A phenylalanine stood out from a helix of the target, an HPr domain-containing protein, with isoleucines and a methionine nearby and a loop just beyond it. All structures and binding outcomes described here came from a predictive model, and none was measured in an experiment.

Target sequence: MVSYKIMLNTINDVKNFVNIVSKYEFEVDLTSGRYVIDAKSIMGIFSLDLSKPIRLDAQCDANSKFIEEIKPFIVE

Starting minibinder, 83 residues: SEANMRFFLDSVRELEVQAEYFAAGDFGKAVFSKEQLVQIYKNLKHLFKQLVAEAKNPSPIEKQLLRETRETLDRIKAALESQ

Computed backbone of the complex, before any changes:
């Protein structure tokens, strides 16, 4: 399991992010406050406070290509 | 772009349906809490402002998206006030 903090600032960010996540079979969860949603759910994403960094938890290896693809959304 | 407009339009239509389930108190179909629906309203309003700013000479689909987004925002607000 790998964990990151991400920002999704625009419609294009949300679209691109969901397209990336939906290519993979492993679970990806987003957490903001007390809410945990499926990162593949567009409506779930809209239910989160997108003005703040969101915790991402992915059930994949640290070597997965997924990590490189989501790198534009990762904040440190 | 047209792909971004279609993506947003589909999302807006799904959110309108959820607002109606919430207003009706339909526990079997409403998947969002009041707090989540408030957050949806804020996010959708912010994205609507971006769409307005980007629509210099709106195409028919852009006009439809602006209209449906405004209507959905109104329905979410009304749903929140009803519950």
């Amino acid at each position: 399991m790998v964990s990151y903090k991400i920002m999704l600032n625009t419609i294009n960010d949300v679209k691109n992010f969901v397209n990336i996540v939906s290519k993979y079979e492993f679970e990806v969860d987003l957490t903001s406050g007390r809410y945990v949603i499926d990162a593949k759910s567009i409506m779930g994403i809209f239910s989160l406070d997108l003005s703040k960094p969101i915790r991402l938890d992915a059930q994949c290896d640290a070597n997965s290509k997924f990590i490189e693809e989501i790198k534009p959304f990762i904040v440190e | 772009s047209e792909a971004n407009m279609r993506f947003f339009l589909d999302s807006v239509r799904e959110l309108e349906v959820q607002a109606e389930y919430f207003a009706a108190g339909d526990f079997g179909k409403a998947v969002f809490s009041k707090e989540q629906l408030v957050q949806i309203y804020k996010n959708l309003k912010h994205l609507f402002k971006q769409l307005v700013a980007e629509a210099k000479n709106p195409s028919p689909i852009e006009k439809q998206l602006l209209r449906e987004t405004r209507e959905t925002l109104d329905r979410i607000k009304a749903a929140l006030e009803s519950q």

That phenylalanine, F46, initially met binder F8 from helix 1 and binder I40, N43 and L47 from helix 2. Each variant was built on the incumbent, the best design up to that point, and compared with it.

The first variant combined A3→D, F32→N and N43→W. Binder A3 had grazed target K15, loop residue F32 had rested on target M43 and S47, and N43 had touched target L50 while hydrogen-bonding to the backbone of F46 and L48. Placed in the starting design, these changes shifted predicted binding unfavorably. The model found no reliable placement for the binder, and no single change could be blamed.

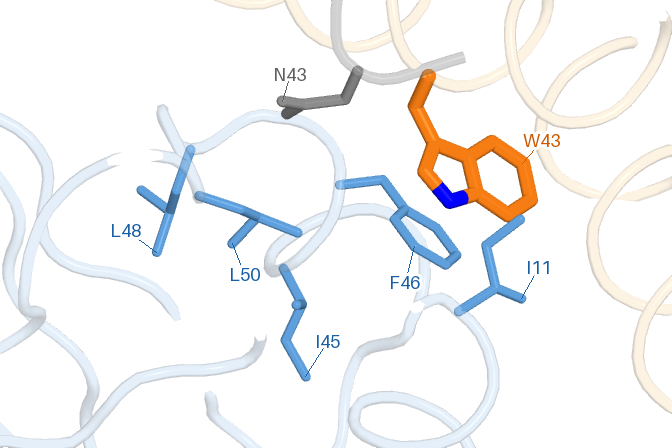
N43→W near target I11, F46, L48 and L50, with the old side chain gray, the new one orange and target residues blue. Only one of the repeated predictions is pictured each time, with dashes for its possible hydrogen bonds; a bond that most other predictions lack is treated as absent in the text.

L47→F replaced a helix 2 leucine lying against target I11 and F46. What it did to predicted binding was improve it greatly, and it was carried forward. The ring kept both partners and reached target N9, T10 and L50, while binder Q50 gained a hydrogen bond to the N9 backbone. The broader side chain probably covered surface that leucine had left open, outweighing losses elsewhere.

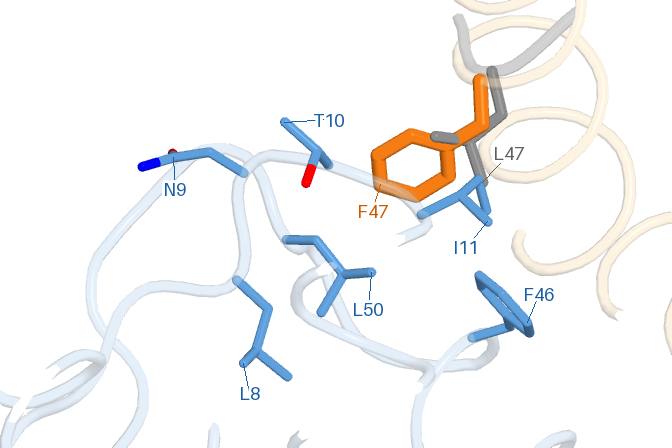
L47→F among target N9, T10, I11, F46 and L50.

N43→Y exchanged the asparagine bonded to the backbone of target F46 and L48. The computed effect was strongly unfavorable. Tyrosine bonded to target D49 and the L50 backbone instead, and binder F47 and Q50 lost hold of target N9. A compact amide apparently suited this stretch of main chain better than a long ring.

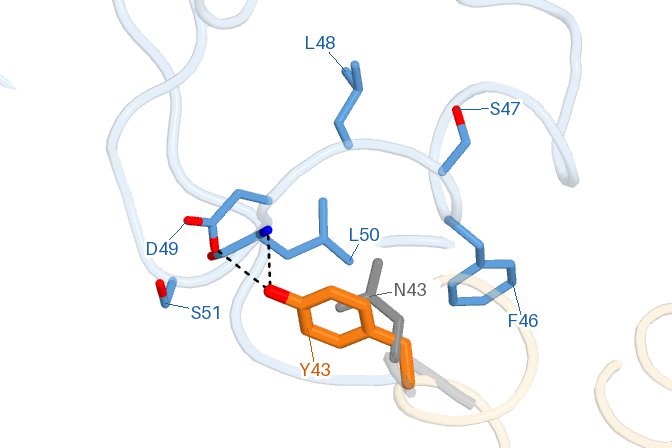
N43→Y beside target F46, L48, D49 and L50.

A3→Q, S11→Y and I40→V came together. In helix 1, A3 had brushed target K15 and S11 had skimmed target I42, M43 and F46, while I40 had leaned on target F46 and S47. In their presence, modelled binding appeared diminished. Glutamine stayed peripheral and tyrosine settled onto the residues serine had skimmed, but valine and binder L44 lost target F46. The tyrosine may have crowded helix 2 away, though its effect was not isolated.

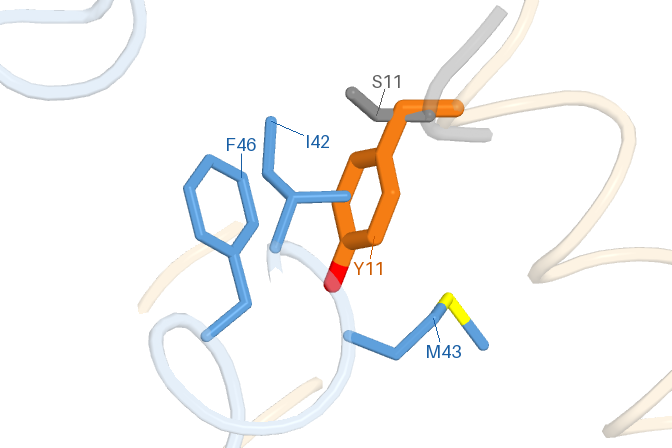
S11→Y facing target I42, M43 and F46.

K49→G removed a helix 2 side chain with no lasting target contact. The outcome was a predicted stabilization of the complex, and the change joined the incumbent. Glycine made no steady contact either, although binder E35 regained a salt bridge to target R34 and binder F47 reached target V14. Glycine usually costs a helix stability, and nothing local explained the gain.

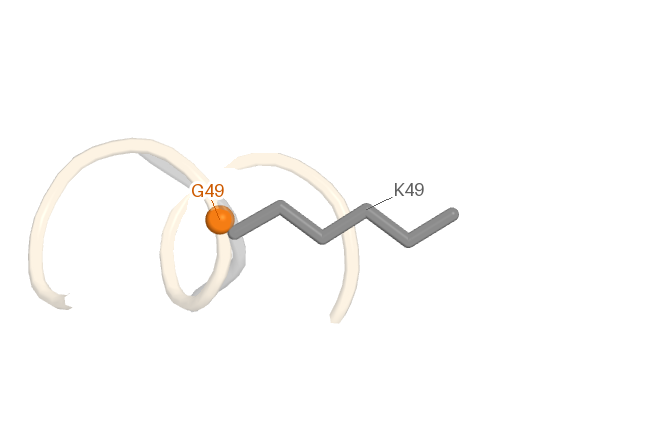
K49→G, with no target residue near enough to draw.

F7→E altered a helix 1 ring that lay across target I11, K15 and I42. Placed in the incumbent, it shifted predicted binding unfavorably. Glutamate retained only I42 and formed no salt bridge with K15, suggesting that the lysine served here as a nonpolar surface, through its hydrocarbon stem.

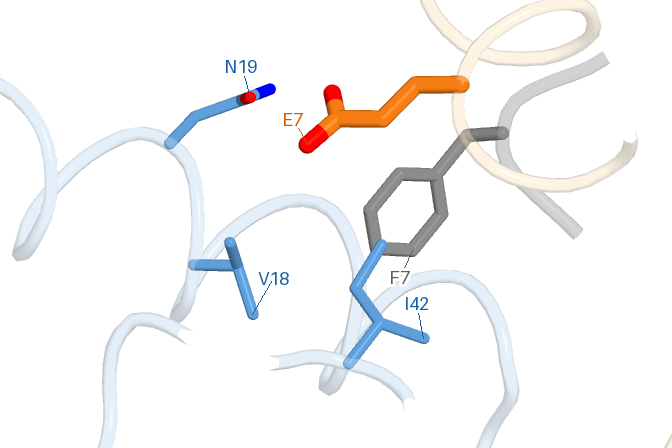
F7→E near target V18, N19 and I42, with the old binder overlaid on the new pose.

F8→S shortened the neighboring side chain, which had touched target I11. Relative to the incumbent, it sharply reduced predicted binding. Serine found no steady partner, binder F7 lost target I11, and binder L44 lost target F46. Hydrophobic bulk at this position probably supported the surrounding packing too.

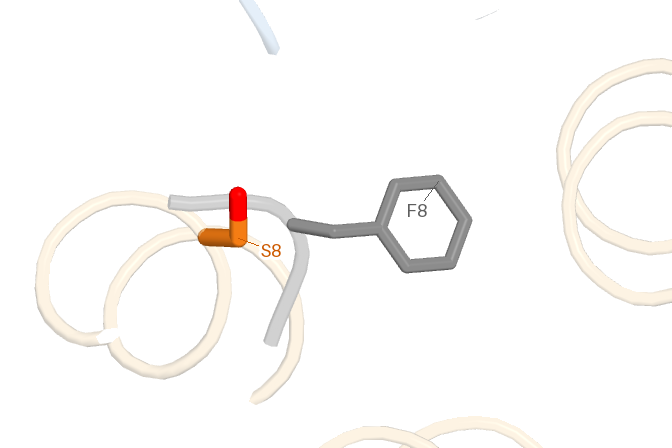
F8→S, with the old binder overlaid on the new pose and no target residue within drawing range.

N4→E replaced a helix 1 asparagine hydrogen-bonded to target K15. Its computed effect on binding was unfavorable. Despite being opposite in charge to that lysine, glutamate bonded to target N19 instead, perhaps because it was too long for the original geometry.

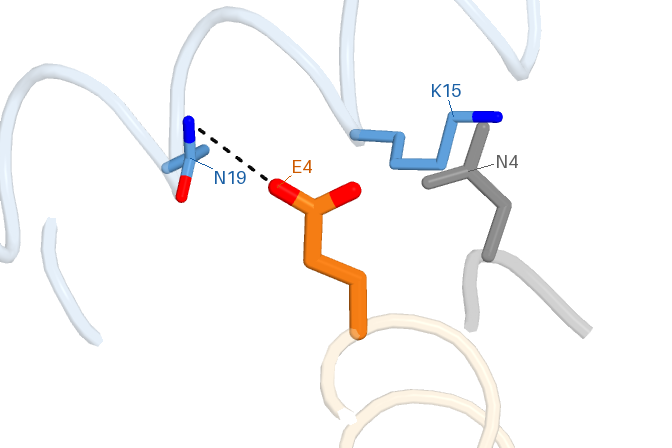
N4→E near target K15 and N19, with the old binder overlaid on the new pose.

L15→Y enlarged a helix 1 residue that only just reached target M43. With tyrosine present, predicted binding appeared weaker. It contacted target M43 and F46 and hydrogen-bonded to the backbone of I42 and M43, but binder Q39 lost target S47 and binder I40 lost F46. The new contacts seemed to come at the expense of helix 2.

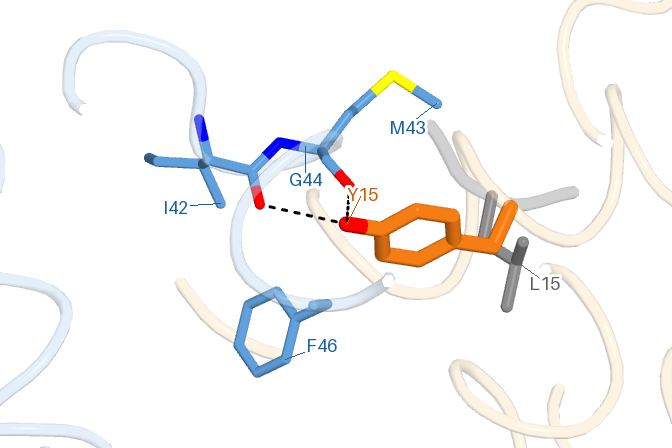
L15→Y beside target I42, M43, G44 and F46.

N4→Q lengthened the side chain bonded to target K15 while preserving its amide. The outcome was a large predicted destabilization. Glutamine merely brushed target K15, N16 and N19, and binder F7 came off target I11 and K15. Since glutamate and glutamine both add a methylene, length was a likelier problem than charge.

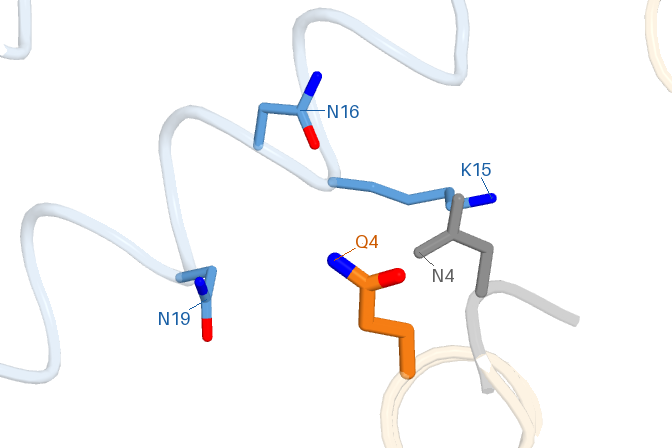
N4→Q near target K15, N16 and N19, with the old binder overlaid on the new pose.

L15→M, I40→W and L44→R were made together. Binder L15 had grazed target M43, I40 had covered target F46 and S47, and L44 had also met F46. In the incumbent, the set shifted predicted binding very unfavorably, leaving no trustworthy model of the complex. A bulky indole and a charge beside F46 were plausible causes, but could not be separated.

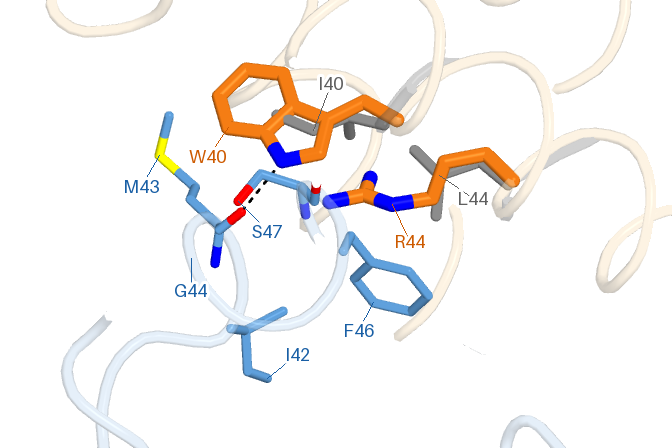
I40→W and L44→R near target I42, M43, F46 and S47.

E35→P, Q36→R and N43→S all fell in helix 2. Binder E35 had paired with target R34 and Y35, Q36 had rested on Y35, and N43 had held the target backbone at F46 and L48. What this variant did to computed binding was reduce it severely. Arginine added a hydrogen bond to target S47, but proline had no steady contact and serine kept the F46 bond without the L48 bond. The lost polar links may have mattered jointly.

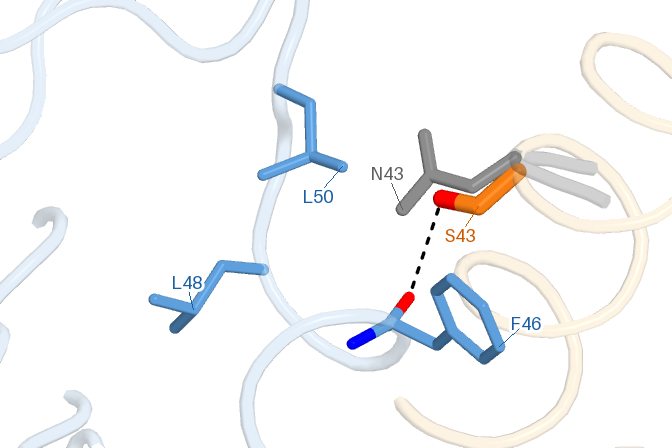
N43→S beside target F46, L48 and L50.

F8→L exchanged the ring against target I11 for a branched aliphatic group. The predicted effect was favorable, and the change was kept. Leucine still touched I11, binder N4 now joined it there, and binder S11 closed onto target F46. Unlike serine, leucine presumably preserved the hydrophobic contact, while letting helix 1 sit closer than phenylalanine had.

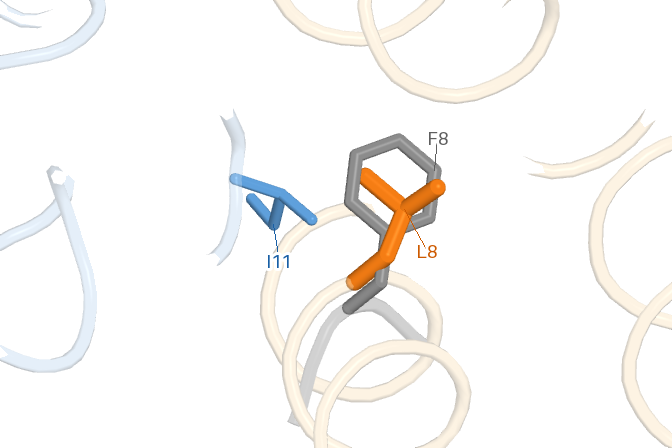
F8→L next to target I11.

I40→T introduced a hydroxyl where isoleucine had lain on target F46 and S47. In its presence, modelled binding appeared essentially unaffected, so the incumbent kept isoleucine. Threonine stayed against F46 and hydrogen-bonded to its backbone, which may have offset the smaller nonpolar surface.

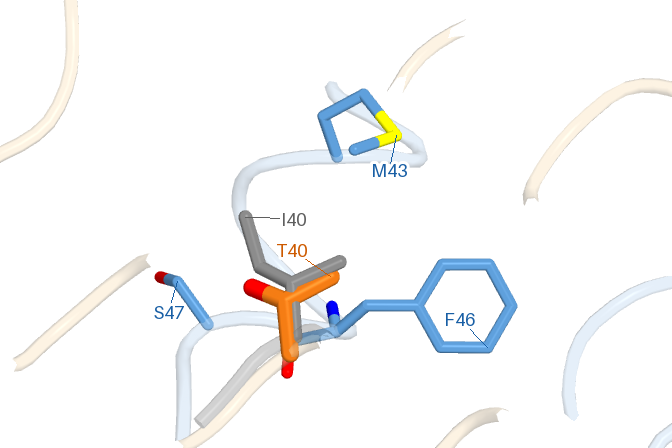
I40→T near target M43, F46 and S47.

A30→L in a loop, K45→H in helix 2 and A79→L in helix 3 changed residues with no persistent target contact. Together they stabilized the predicted complex, and all were carried forward. The new side chains stayed off the target, but binder F32 gained target S47 and binder I40 gained target M43. An adjustment within the binder was possible, though no individual change could be credited.

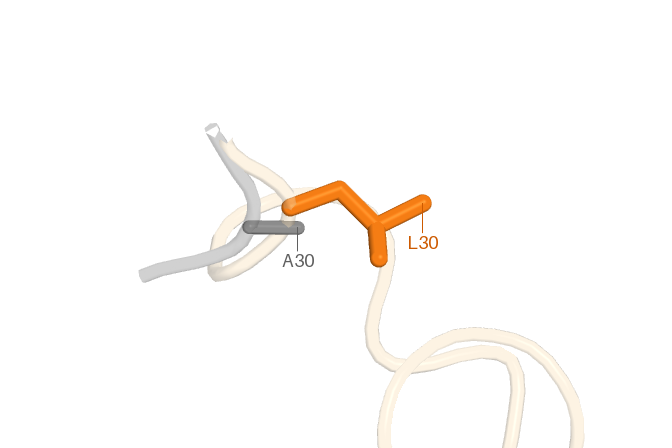
A30→L, with no target residue close enough to show.

L15→W put an indole where leucine had lightly touched target M43. Placed in the incumbent, it shifted predicted binding far in the unfavorable direction. Tryptophan lay against M43, and the contacts did not explain the drop. Taken with the tyrosine variant, it suggested little tolerance for large rings here.

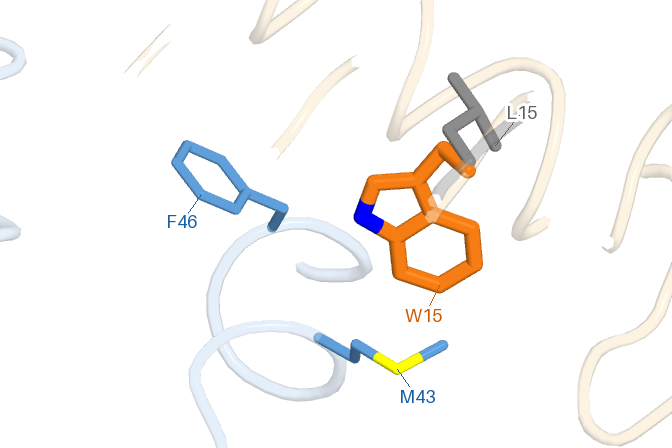
L15→W beside target M43 and F46.

The best design overall carried F8→L, A30→L, K45→H, L47→F, K49→G and A79→L. Its interface was modelled with confidence, and it was predicted to bind far better than the start.

Final sequence: SEANMRFLLDSVRELEVQAEYFAAGDFGKLVFSKEQLVQIYKNLHHFFGQLVAEAKNPSPIEKQLLRETRETLDRIKALLESQ

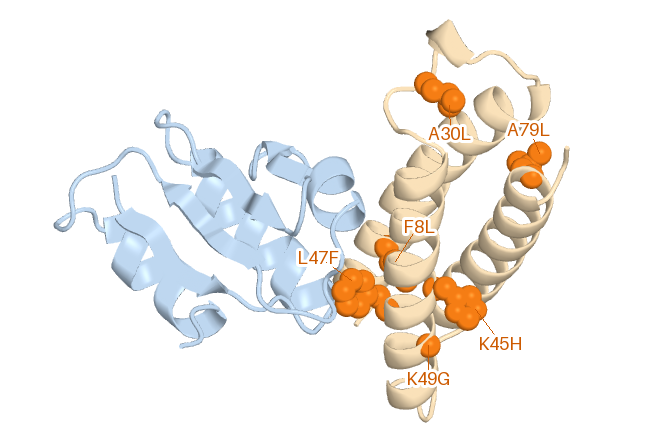
The final complex, with the target pale blue, the binder pale orange and side chains differing from the start as orange spheres.

The predictions favored a binder that covered the hydrophobic surface around target I11 and F46 with well-matched side chains. In helix 2, that meant phenylalanine at 47, the clearest single gain, and asparagine at 43 to bond with the target backbone, with either isoleucine or threonine at 40. In helix 1, it meant a short amide at 4, phenylalanine over glutamate at 7, and a hydrophobe at 8, preferably leucine. Binder F32 on target M43, binder L44 on target F46 and binder E35 paired with target R34 rounded out the interface, though none was tested alone. The predictions argued against large aromatics at binder positions 15 and 43, a longer side chain at 4 and a small polar one at 8, and more generally against new contacts that displaced the existing packing and backbone hydrogen bonds.